# An antibody Fv against proteasome assembly chaperone 3

The target was proteasome assembly chaperone 3 from the yeast family Metschnikowiaceae, possibly just one domain of it. The site spanned a strand, an acidic loop, the helix following that loop, and a neighbouring patch of nonpolar and aromatic residues.

Target sequence: MKTSEISVGNNDYDLAVHVTTPVSAKTPVLVYLTQRGQGKIGSYVYTIGRGTETYSSILQQGEDAGVDDLATNLGRVILKRFGCPSYVCMSGCFMPYEYGELSRQVVAACNEAVA

Starting antibody: VH: EVQLQQSGAELVKPGASVKLSCTASGFSITDAAIHWVKQRPEQGLEWIGRINPKNGKTKYDPKFQGKATITADTSSNSAYLQLSSLTSEDTAVYYCSRRGDNPNAEYWGQGTLVTVSA VL: DIQMTQSPSSLSASLGGKVTITCKASQDVYDLLAWYQHKPGKGPRLLIHYADDLAPGIPSRFSGSGSGRDYSFSISNLEPEDIATYYCLQKFFLWTFGGGTKLEIK

Here is the predicted structure of the unmutated complex.
């Protein structure tokens, strides 16, 4: 599990990523993205692909339902880029100006873990 | 069978309040957020807000702050939309909606017509 | 406060034809963009979500594309039951519907 700290705007986040190497369609990527100072129940989403079809399952609904959609989107990004299923946990507040940078940081962390 | 059943049409006077219901069958209301959407004739669709029924937390479009109050009651498996200080602009069909257990699917209630008339 | 600009507001087309509707967001919505069909007396019907993903049971003559701020939706091989109003919806930050497109078949 590779961990890092991210600052975006006035908020701090913890990112933890696990990639099983070698990368395969059978081994999921694990992503945990947590806003510091927030004791919120996280959104936890599983995403998998079969051919051209994508399926996501919300394993745990977050305190803010909008975050469930962000976690699903991030799982879809991981599937498209790495061909892997994923478990994505996100907790905290994710404003529009923060999500773009946070999603880039998640992809970068996955790339580093694969390398 | 998964359904969202909405309460019947309402005819109400300006200045009054109304409370609409959205009752889930075939699933627990707590399994996903419940959204409310307004549809005025010729005006299109507007999102009002959502509630997480597990914890009662809500989000609203700023346009509906102070107008709309969304609540949920897990014992009745229902969500509610209360509209206050009604005006003619509140005359609309109101829909509730929920994501399915498969997040690629959605469920919508049949709609509730609210008519505000003197 | 994300705004959605949907074009055109109305559209007239022939049976068997193709139409395209666009939505432009005021900021990136990261493909969290859905398309709905709405007919009088019925609730909205989800056609496409995540910009390009068909909802269950939706025919492949419906399609979506786009990214960032710019999204498109198309119906090919138009059928009489496609007479409806179509809306985009961004789900990235709060929800915002586009203004809608009324489709008529001539």
């Amino acid at each position: 599990m590779k961990t890092s700290e991210i600052s975006v705007g006035n908020n701090d986040y913890d990112l933890a990523v696990h990639v099983t190497t070698p990368v395969s369609a059978k081994t999921p990527v694990l992503v945990y993205l947590t806003q510091r100072g927030q004791g919120k129940i996280g959104s936890y989403v599983y995403t998998i692909g079969r051919g051209t079809e994508t399926y996501s399952s919300i394993l745990q609904q977050g305190e803010d339902a909008g975050v469930d959609d962000l976690a699903t989107n991030l799982g879809r990004v991981i599937l498209k880029r790495f061909g892997c299923p994923s478990y994505v946990c996100m907790s905290g507040c994710f404003m529009p100006y923060e999500y773009g940078e946070l999603s880039r940081q998640v992809v970068a962390a996955c790339n580093e873990a694969v390398a | 069978e998964v359904q969202l059943q909405q309460s019947g049409a309402e005819l109400v006077k300006p200045g009054a309040s109304v409370k609409l219901s959205c009752t889930a069958s075939g699933f627990s209301i707590t399994d996903a957020a419940i959204h409310w959407v307004k549809q005025r004739p010729e005006q299109g669709l507007e999102w009002i807000g959502r509630i997480n029924p597990k914890n009662g937390k809500t989000k609203y479009d700023p346009k509906f702050q102070g107008k709309a109050t969304i609540t949920a009651d897990t014992s009745s498996n229902s969500a509610y939309l209360q509209l206050s200080s009604l005006t003619s602009e509140d005359t609309a069909v109101y829909y509730c909606s929920r994501r399915g257990d498969n997040p690629n699917a959605e469920y919508w209630g049949q709609g509730t017509l609210v008519t505000v008339s003197a | 406060d994300i705004q959605m600009t949907q074009s055109p507001s109305s559209l007239s087309a022939s049976l068997g034809g193709k139409v395209t509707i666009t939505c432009k967001a005021s900021q990136d919505v990261y493909d969290l963009l859905a398309w709905y069909q709405h007919k009088p007396g019925k609730g909205p019907r989800l056609l496409i979500h995540y910009a390009d993903d068909l909802a269950p049971g939706i025919p492949s003559r419906f399609s979506g594309s786009g990214s960032g701020r710019d999204y498109s939706f198309s119906i090919s091989n138009l059928e009489p039951e496609d007479i409806a109003t179509y809306y985009c919806l961004q789900k990235f930050f709060l929800w915002t519907f586009g203004g809608g497109t009324k489709l008529e078949i001539k």

All structures and binding changes here were a computational model's predictions, not observations. A script made each mutant from the best design so far, which we will call the reference. Antibody residues are marked VH or VL and numbered sequentially along each chain; unmarked residues belong to the target.

## The Gln61 loop and the Pro96 patch

The first mutant combined VH A32G and VL F93L. VH Ala32 had made a backbone hydrogen bond to Gln61, while VL Phe93 lay against Met95 and Pro96. The pair was predicted to be advantageous and became the reference. The glycine only grazed Gln61, but the leucine met Gly66, Leu70 and Pro96, and VH Arg99 gained a salt bridge with Asp69. A branched side chain may have suited this nonpolar patch better than a ring, although neither mutation was tested alone.

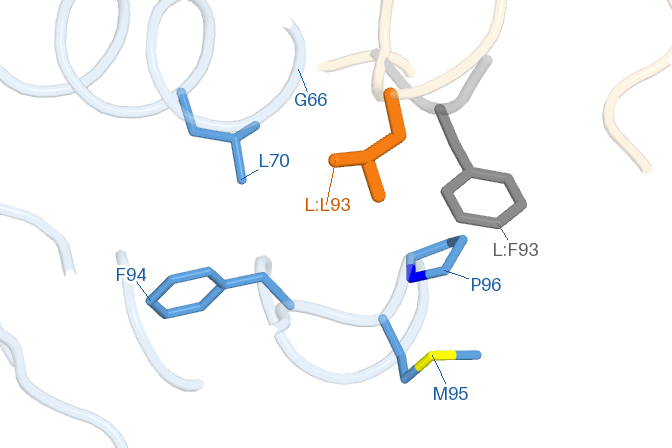
VL F93L beside Gly66, Leu70, Met95 and Pro96, with the old side chain gray, the new one orange and target residues blue. Here and below, any dashes link polar atoms that lie close in one sampled model; the text counts only contacts that most of the models share.

Next came VH R50S, at a CDR-H2 arginine that formed a salt bridge with Asp64. By the model, this mutant was far less likely to bind. The serine made no lasting contact, and the antibody adopted a different pose. The long, positive side chain had probably helped anchor it to the acidic loop.

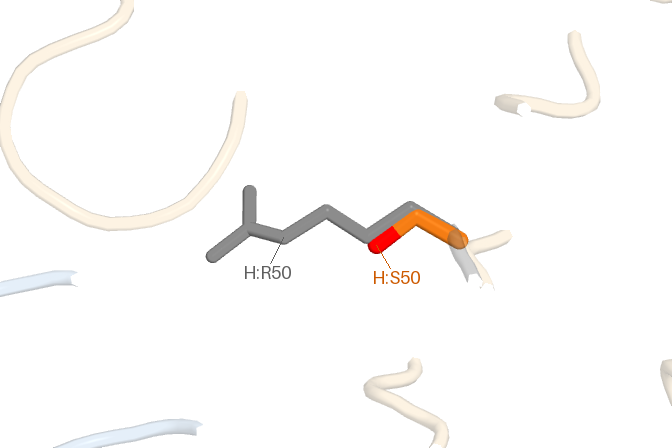
VH R50S, with the earlier binder laid onto the new pose and no target residue near enough to draw.

VH K57R and VL Y30R were then tried together. The lysine had rested against Glu63, and the tyrosine against Tyr99 and Gly100. The combination was predicted to be severely damaging, and the model could not place the antibody reliably. Lysine to arginine preserved the charge, so the lost aromatic ring was the likelier culprit, but that remained an inference.

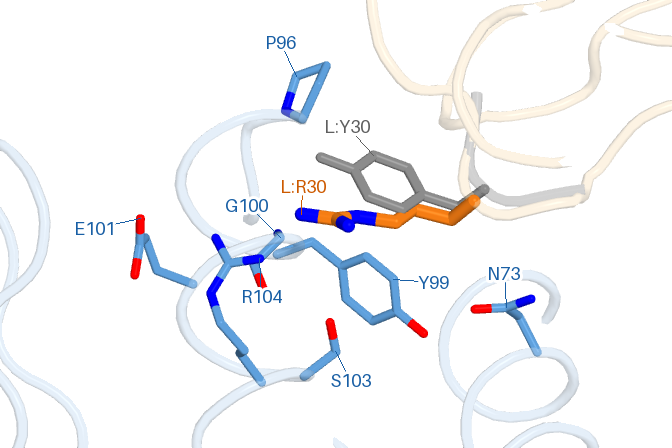
VL Y30R, with Asn73, Pro96, Tyr99 and Gly100 among the target residues drawn.

## The helix and its neighbours

In CDR-L1, VL L32M replaced a leucine that touched Asn73 on the target's helix. The model judged this mutant more likely to bind, and it became the reference, keeping VH A32G and VL F93L. The methionine reached Asp69 and Leu70 as well as Asn73, and VL Tyr50 also settled against Asn73. A longer, flexible side chain apparently followed the helix surface more closely.

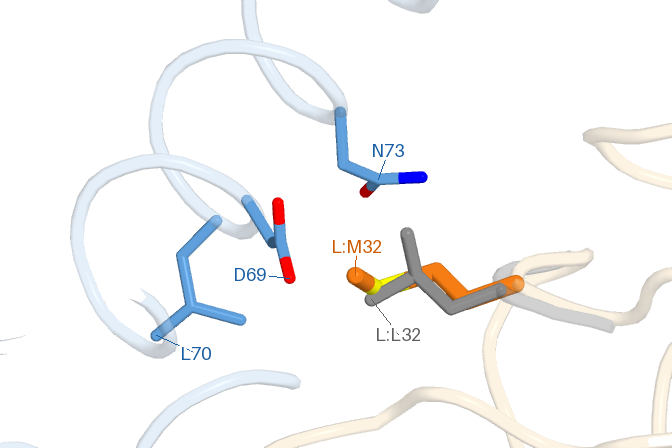
VL L32M next to Asp69, Leu70 and Asn73.

The following mutant paired VH K59R with VL F92L. VH Lys59 had leaned on Asp64, and VL Phe92 had covered Leu70, Pro96 and Tyr99. These mutations were predicted to be tolerated, with no clear gain, so the reference stayed. The arginine formed a salt bridge with Asp64, while the smaller leucine retained only Pro96. A gain may have offset a loss, or both changes may have mattered little.

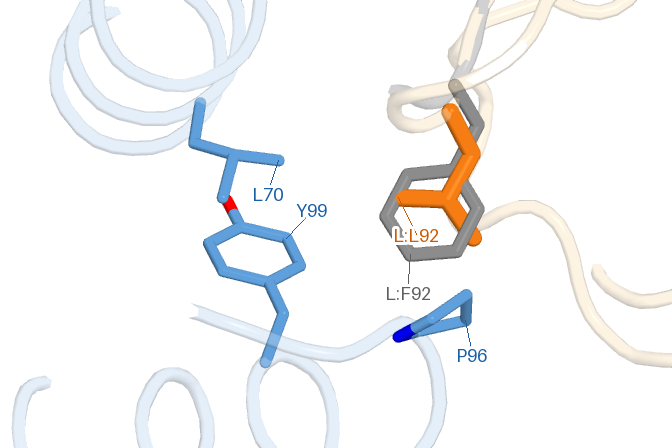
VL F92L with Leu70, Pro96 and Tyr99.

VL Y50F and VL L93Y changed a tyrosine lying along Thr72, Asn73 and Arg76, and the leucine beside Gly66, Leu70 and Pro96. Here the prediction was of heavy damage, and no trustworthy arrangement of the complex emerged. Tyrosine may have been too bulky and polar for VL 93, but the missing hydroxyl at VL 50 could also have contributed.

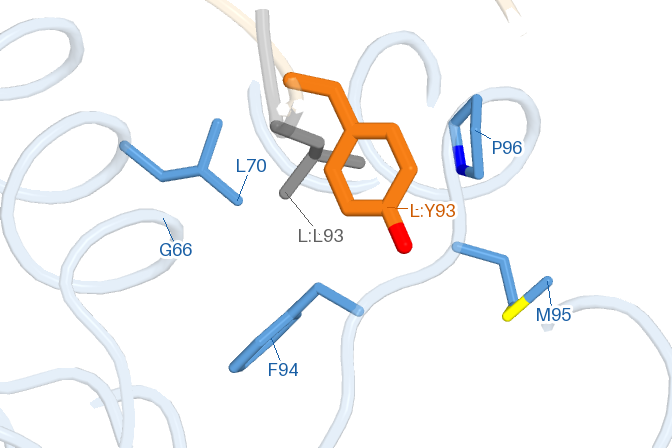
VL L93Y, laid onto the earlier design's pose, near Gly66, Leu70, Met95 and Pro96.

## The strand and the Tyr99 rim

VH K59T and VH N104D altered the lysine beside Asp64 and a CDR-H3 asparagine that hydrogen-bonded to the backbone of Thr54. Binding became much less likely, by the model, which found no convincing placement. Aspartate cannot donate a hydrogen bond as asparagine can, and both mutations made the antibody more negative against an acidic site. Either effect might have been responsible.

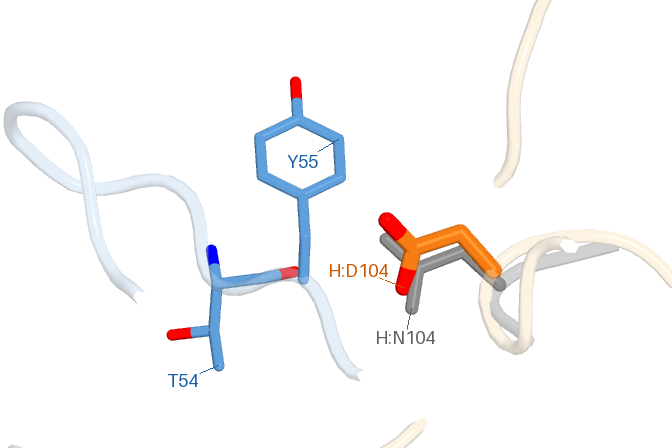
VH N104D, laid onto the earlier design's pose, beside Thr54 and Tyr55.

Another mutant joined VH N102D to VL Y30K. VH Asn102 had only brushed Tyr55, whereas VL Tyr30 contacted Tyr99 and Gly100 and made a backbone hydrogen bond to Asn73. This pair was predicted to be strongly damaging, and its pose was left uncertain. Losing the ring was again a plausible cause, though the new charge in CDR-H3 could not be excluded.

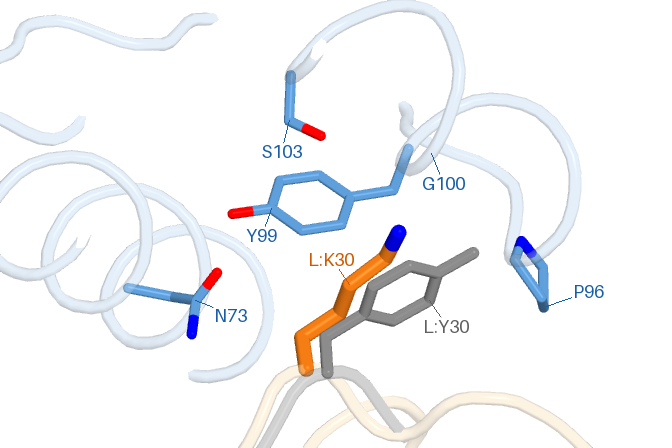
VL Y30K, laid onto the earlier design's pose, near Asn73, Pro96, Tyr99 and Gly100.

VL Y30F, by itself, removed just the hydroxyl from that same tyrosine facing Tyr99 and Gly100. The model found the mutant about as likely to bind as the reference, which was retained. Phenylalanine kept those contacts and the backbone bond to Asn73, suggesting that the hydroxyl added little.

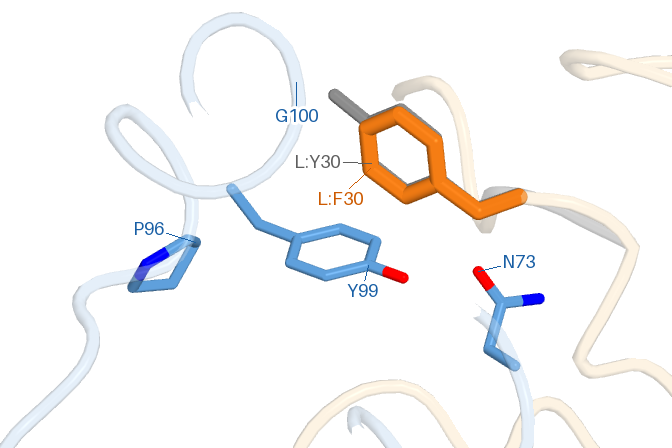
VL Y30F with Asn73, Pro96, Tyr99 and Gly100.

VH S28T added a methyl group to a CDR-H1 serine with no persistent target contact. It was predicted to be tolerated but was not carried forward. The threonine also stayed clear of the target. A backbone hydrogen bond appeared between VH Asp101 and Ile58, but that bond had already come and gone in earlier references and seemed to decide little.

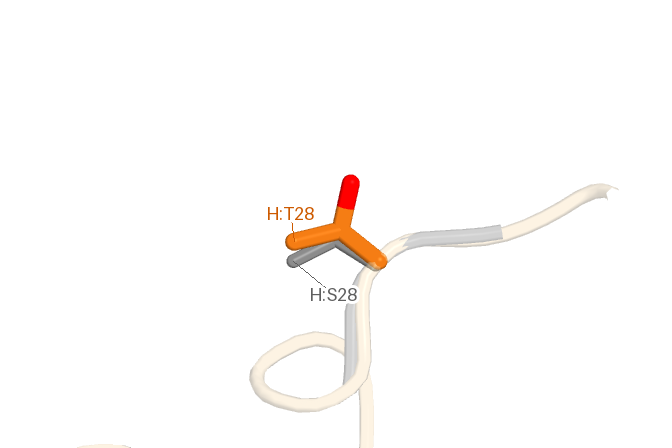
VH S28T, with no target residue close enough to be shown.

With VH N104E and VL Y30T, we returned to the asparagine bonded to Thr54 and the tyrosine over Tyr99 and Gly100. The predicted damage was large. The glutamate touched Thr54 without the hydrogen bond, the threonine lost Gly100, and VL Leu93 left Pro96. New salt bridges from VL Asp52 and VL Asp53 to Lys80 evidently did not compensate, so gaining charge pairs was no guarantee of a better design.

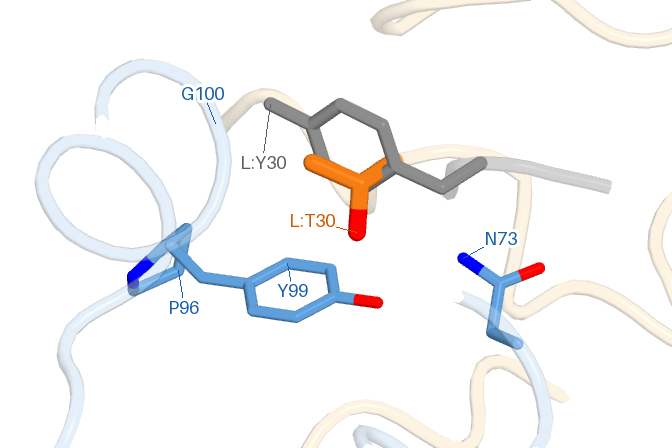
VL Y30T with Asn73, Pro96, Tyr99 and Gly100.

## The acidic loop and its surroundings

VH K57Y replaced a lysine that formed a salt bridge with Glu63 but also sat near the like charge of Lys40. The predicted effect was neutral, and the reference stood. The tyrosine lay against Glu63 and Asp64, while VH Asn55 lost its hydrogen bond to the Glu63 backbone. Relief of repulsion and new ring contacts may have balanced the lost polar interactions.

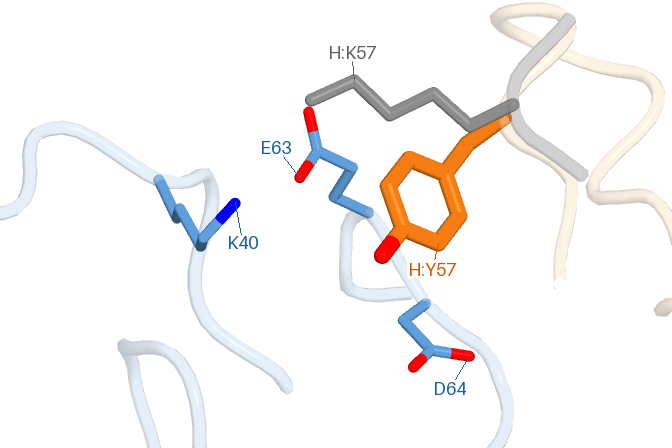
VH K57Y among Lys40, Glu63 and Asp64.

VH K59N and VH N104Q again changed the residues that met Asp64 and the Thr54 backbone. The model rated this mutant far less likely to bind. The pose shifted, the new asparagine had no stable partner, and the glutamine merely skimmed Glu53. Hydrogen bonds to Gln61 and Gly62 were lost too. Since glutamine kept the amide, side-chain length may have mattered at VH 104, though the loss of VH Lys59 clouded that reading.

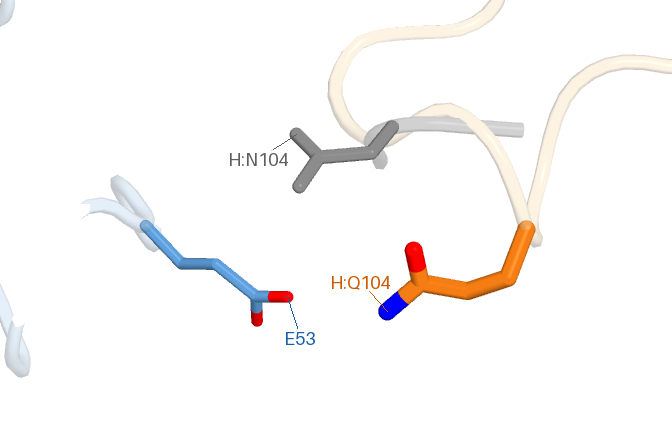
VH N104Q near Glu53, with the earlier binder laid onto the new pose.

The next pair, VH R50T and VL Y50N, removed the arginine bridging to Asp64 and the ring lying along Thr72, Asn73 and Arg76. It was predicted to be damaging, though less so than VH R50S. In a shifted pose, the threonine scarcely reached Ala65 and the asparagine kept only Arg76. VH Lys59 left Asp64 for Pro96 and the backbones of Ala65 and Phe94, which may have cushioned the loss.

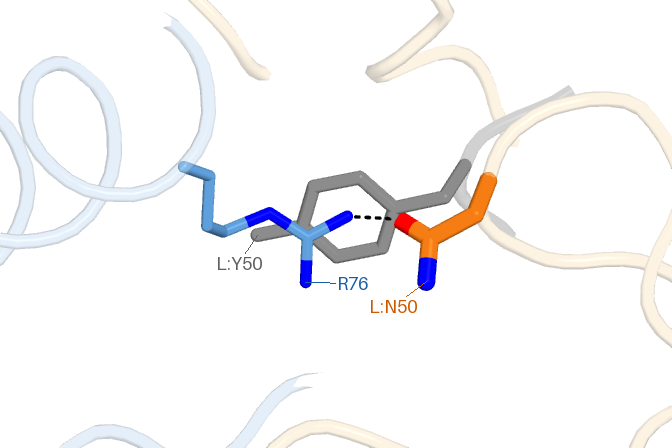
VL Y50N near Arg76, with the earlier binder laid onto the new pose.

VH D31K reversed the charge of a CDR-H1 residue that made a backbone hydrogen bond to Gln61. By the model, binding was neither more nor less likely, and the aspartate was kept. The lysine made only glancing contact with Gln61, suggesting that this edge position depended little on either the bond or the charge.

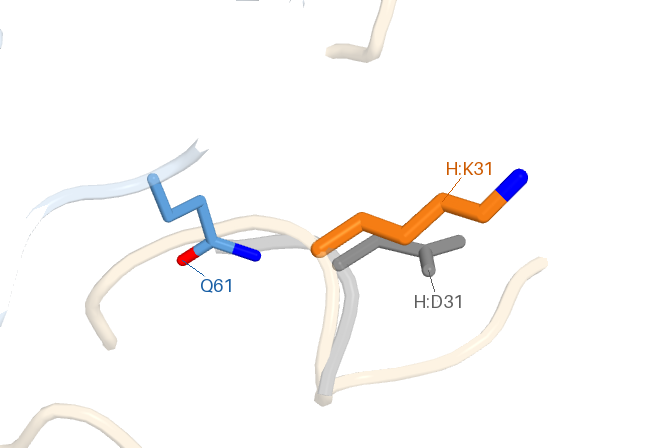
VH D31K beside Gln61.

## Asp64 and Arg76

VH R50W was combined with VL Y50F, changing the partner of Asp64 and the tyrosine against Thr72, Asn73 and Arg76. The result was predicted to be very damaging, with no dependable pose. Tryptophan offered bulk but no positive charge, so the outcome fitted the other substitutions of VH Arg50. VL Y50F was never tested alone, and its share remained unknown.

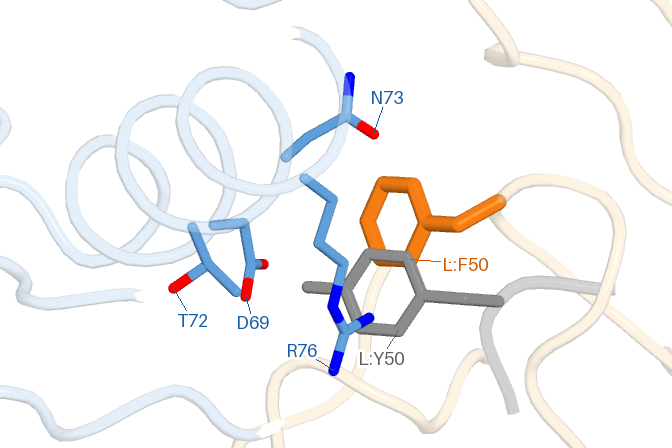
VL Y50F with Asp69, Thr72, Asn73 and Arg76.

VL D53S changed a CDR-L2 aspartate that formed a salt bridge with Arg76. The model predicted it to be tolerated, leaving the reference in place. The serine hydrogen-bonded to Arg76 instead, so a neutral polar partner apparently sufficed.

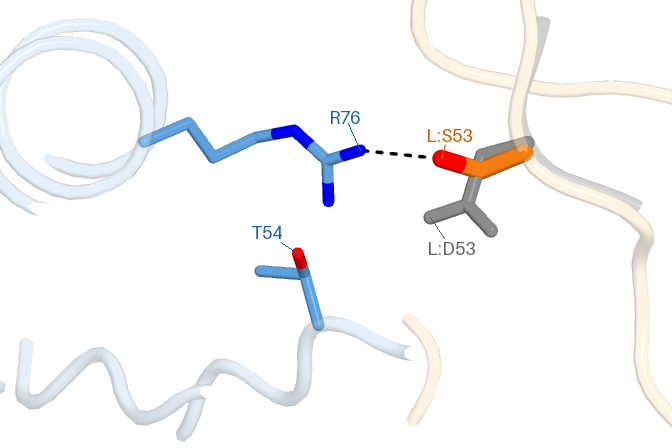
VL D53S with Thr54 and Arg76.

## The whole interface

The best design was the reference carrying VH A32G, VL F93L and VL L32M. By the model, it was far more likely to bind than the starting antibody, and its interface was predicted with confidence.

Final antibody: VH: EVQLQQSGAELVKPGASVKLSCTASGFSITDGAIHWVKQRPEQGLEWIGRINPKNGKTKYDPKFQGKATITADTSSNSAYLQLSSLTSEDTAVYYCSRRGDNPNAEYWGQGTLVTVSA VL: DIQMTQSPSSLSASLGGKVTITCKASQDVYDMLAWYQHKPGKGPRLLIHYADDLAPGIPSRFSGSGSGRDYSFSISNLEPEDIATYYCLQKFLLWTFGGGTKLEIK

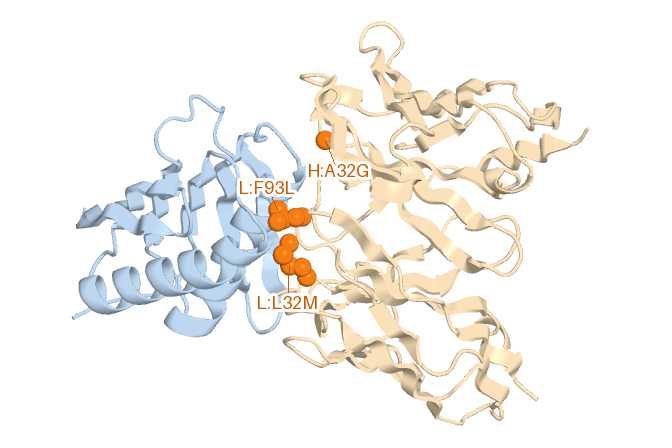
The whole final complex, with the target pale blue, the binder pale orange and side chains that differ from the start as orange spheres.

So what did this target want? At the acidic loop, the predictions favored arginine at VH 50 facing Asp64, alongside hydrogen bonds from VH Asn52 and VH Asn55 to the loop's backbone. On the helix and the Pro96 patch, they favored flexible nonpolar side chains: methionine at VL 32 and, with less direct evidence, leucine at VL 93. VH Arg99, never varied, paired with Asp69.

The predictions also favored keeping an aromatic ring at VL 30 against Tyr99, tyrosine at VL 50 along the helix, and asparagine at VH 104 on the strand, although the evidence against replacing them came from double mutants. VH 28, VH 31, VH 57 and VL 53 each accepted the single substitution tried, and VH Arg59 and VL Leu92 were tolerated together.

Replacing VH Arg50 was the clearest thing to avoid. Charged or small residues at VL 30, acidic residues at VH 102 or VH 104, short neutral ones at VH 59 and tyrosine at VL 93 appeared only in pairs predicted to be damaging, and so also called for caution.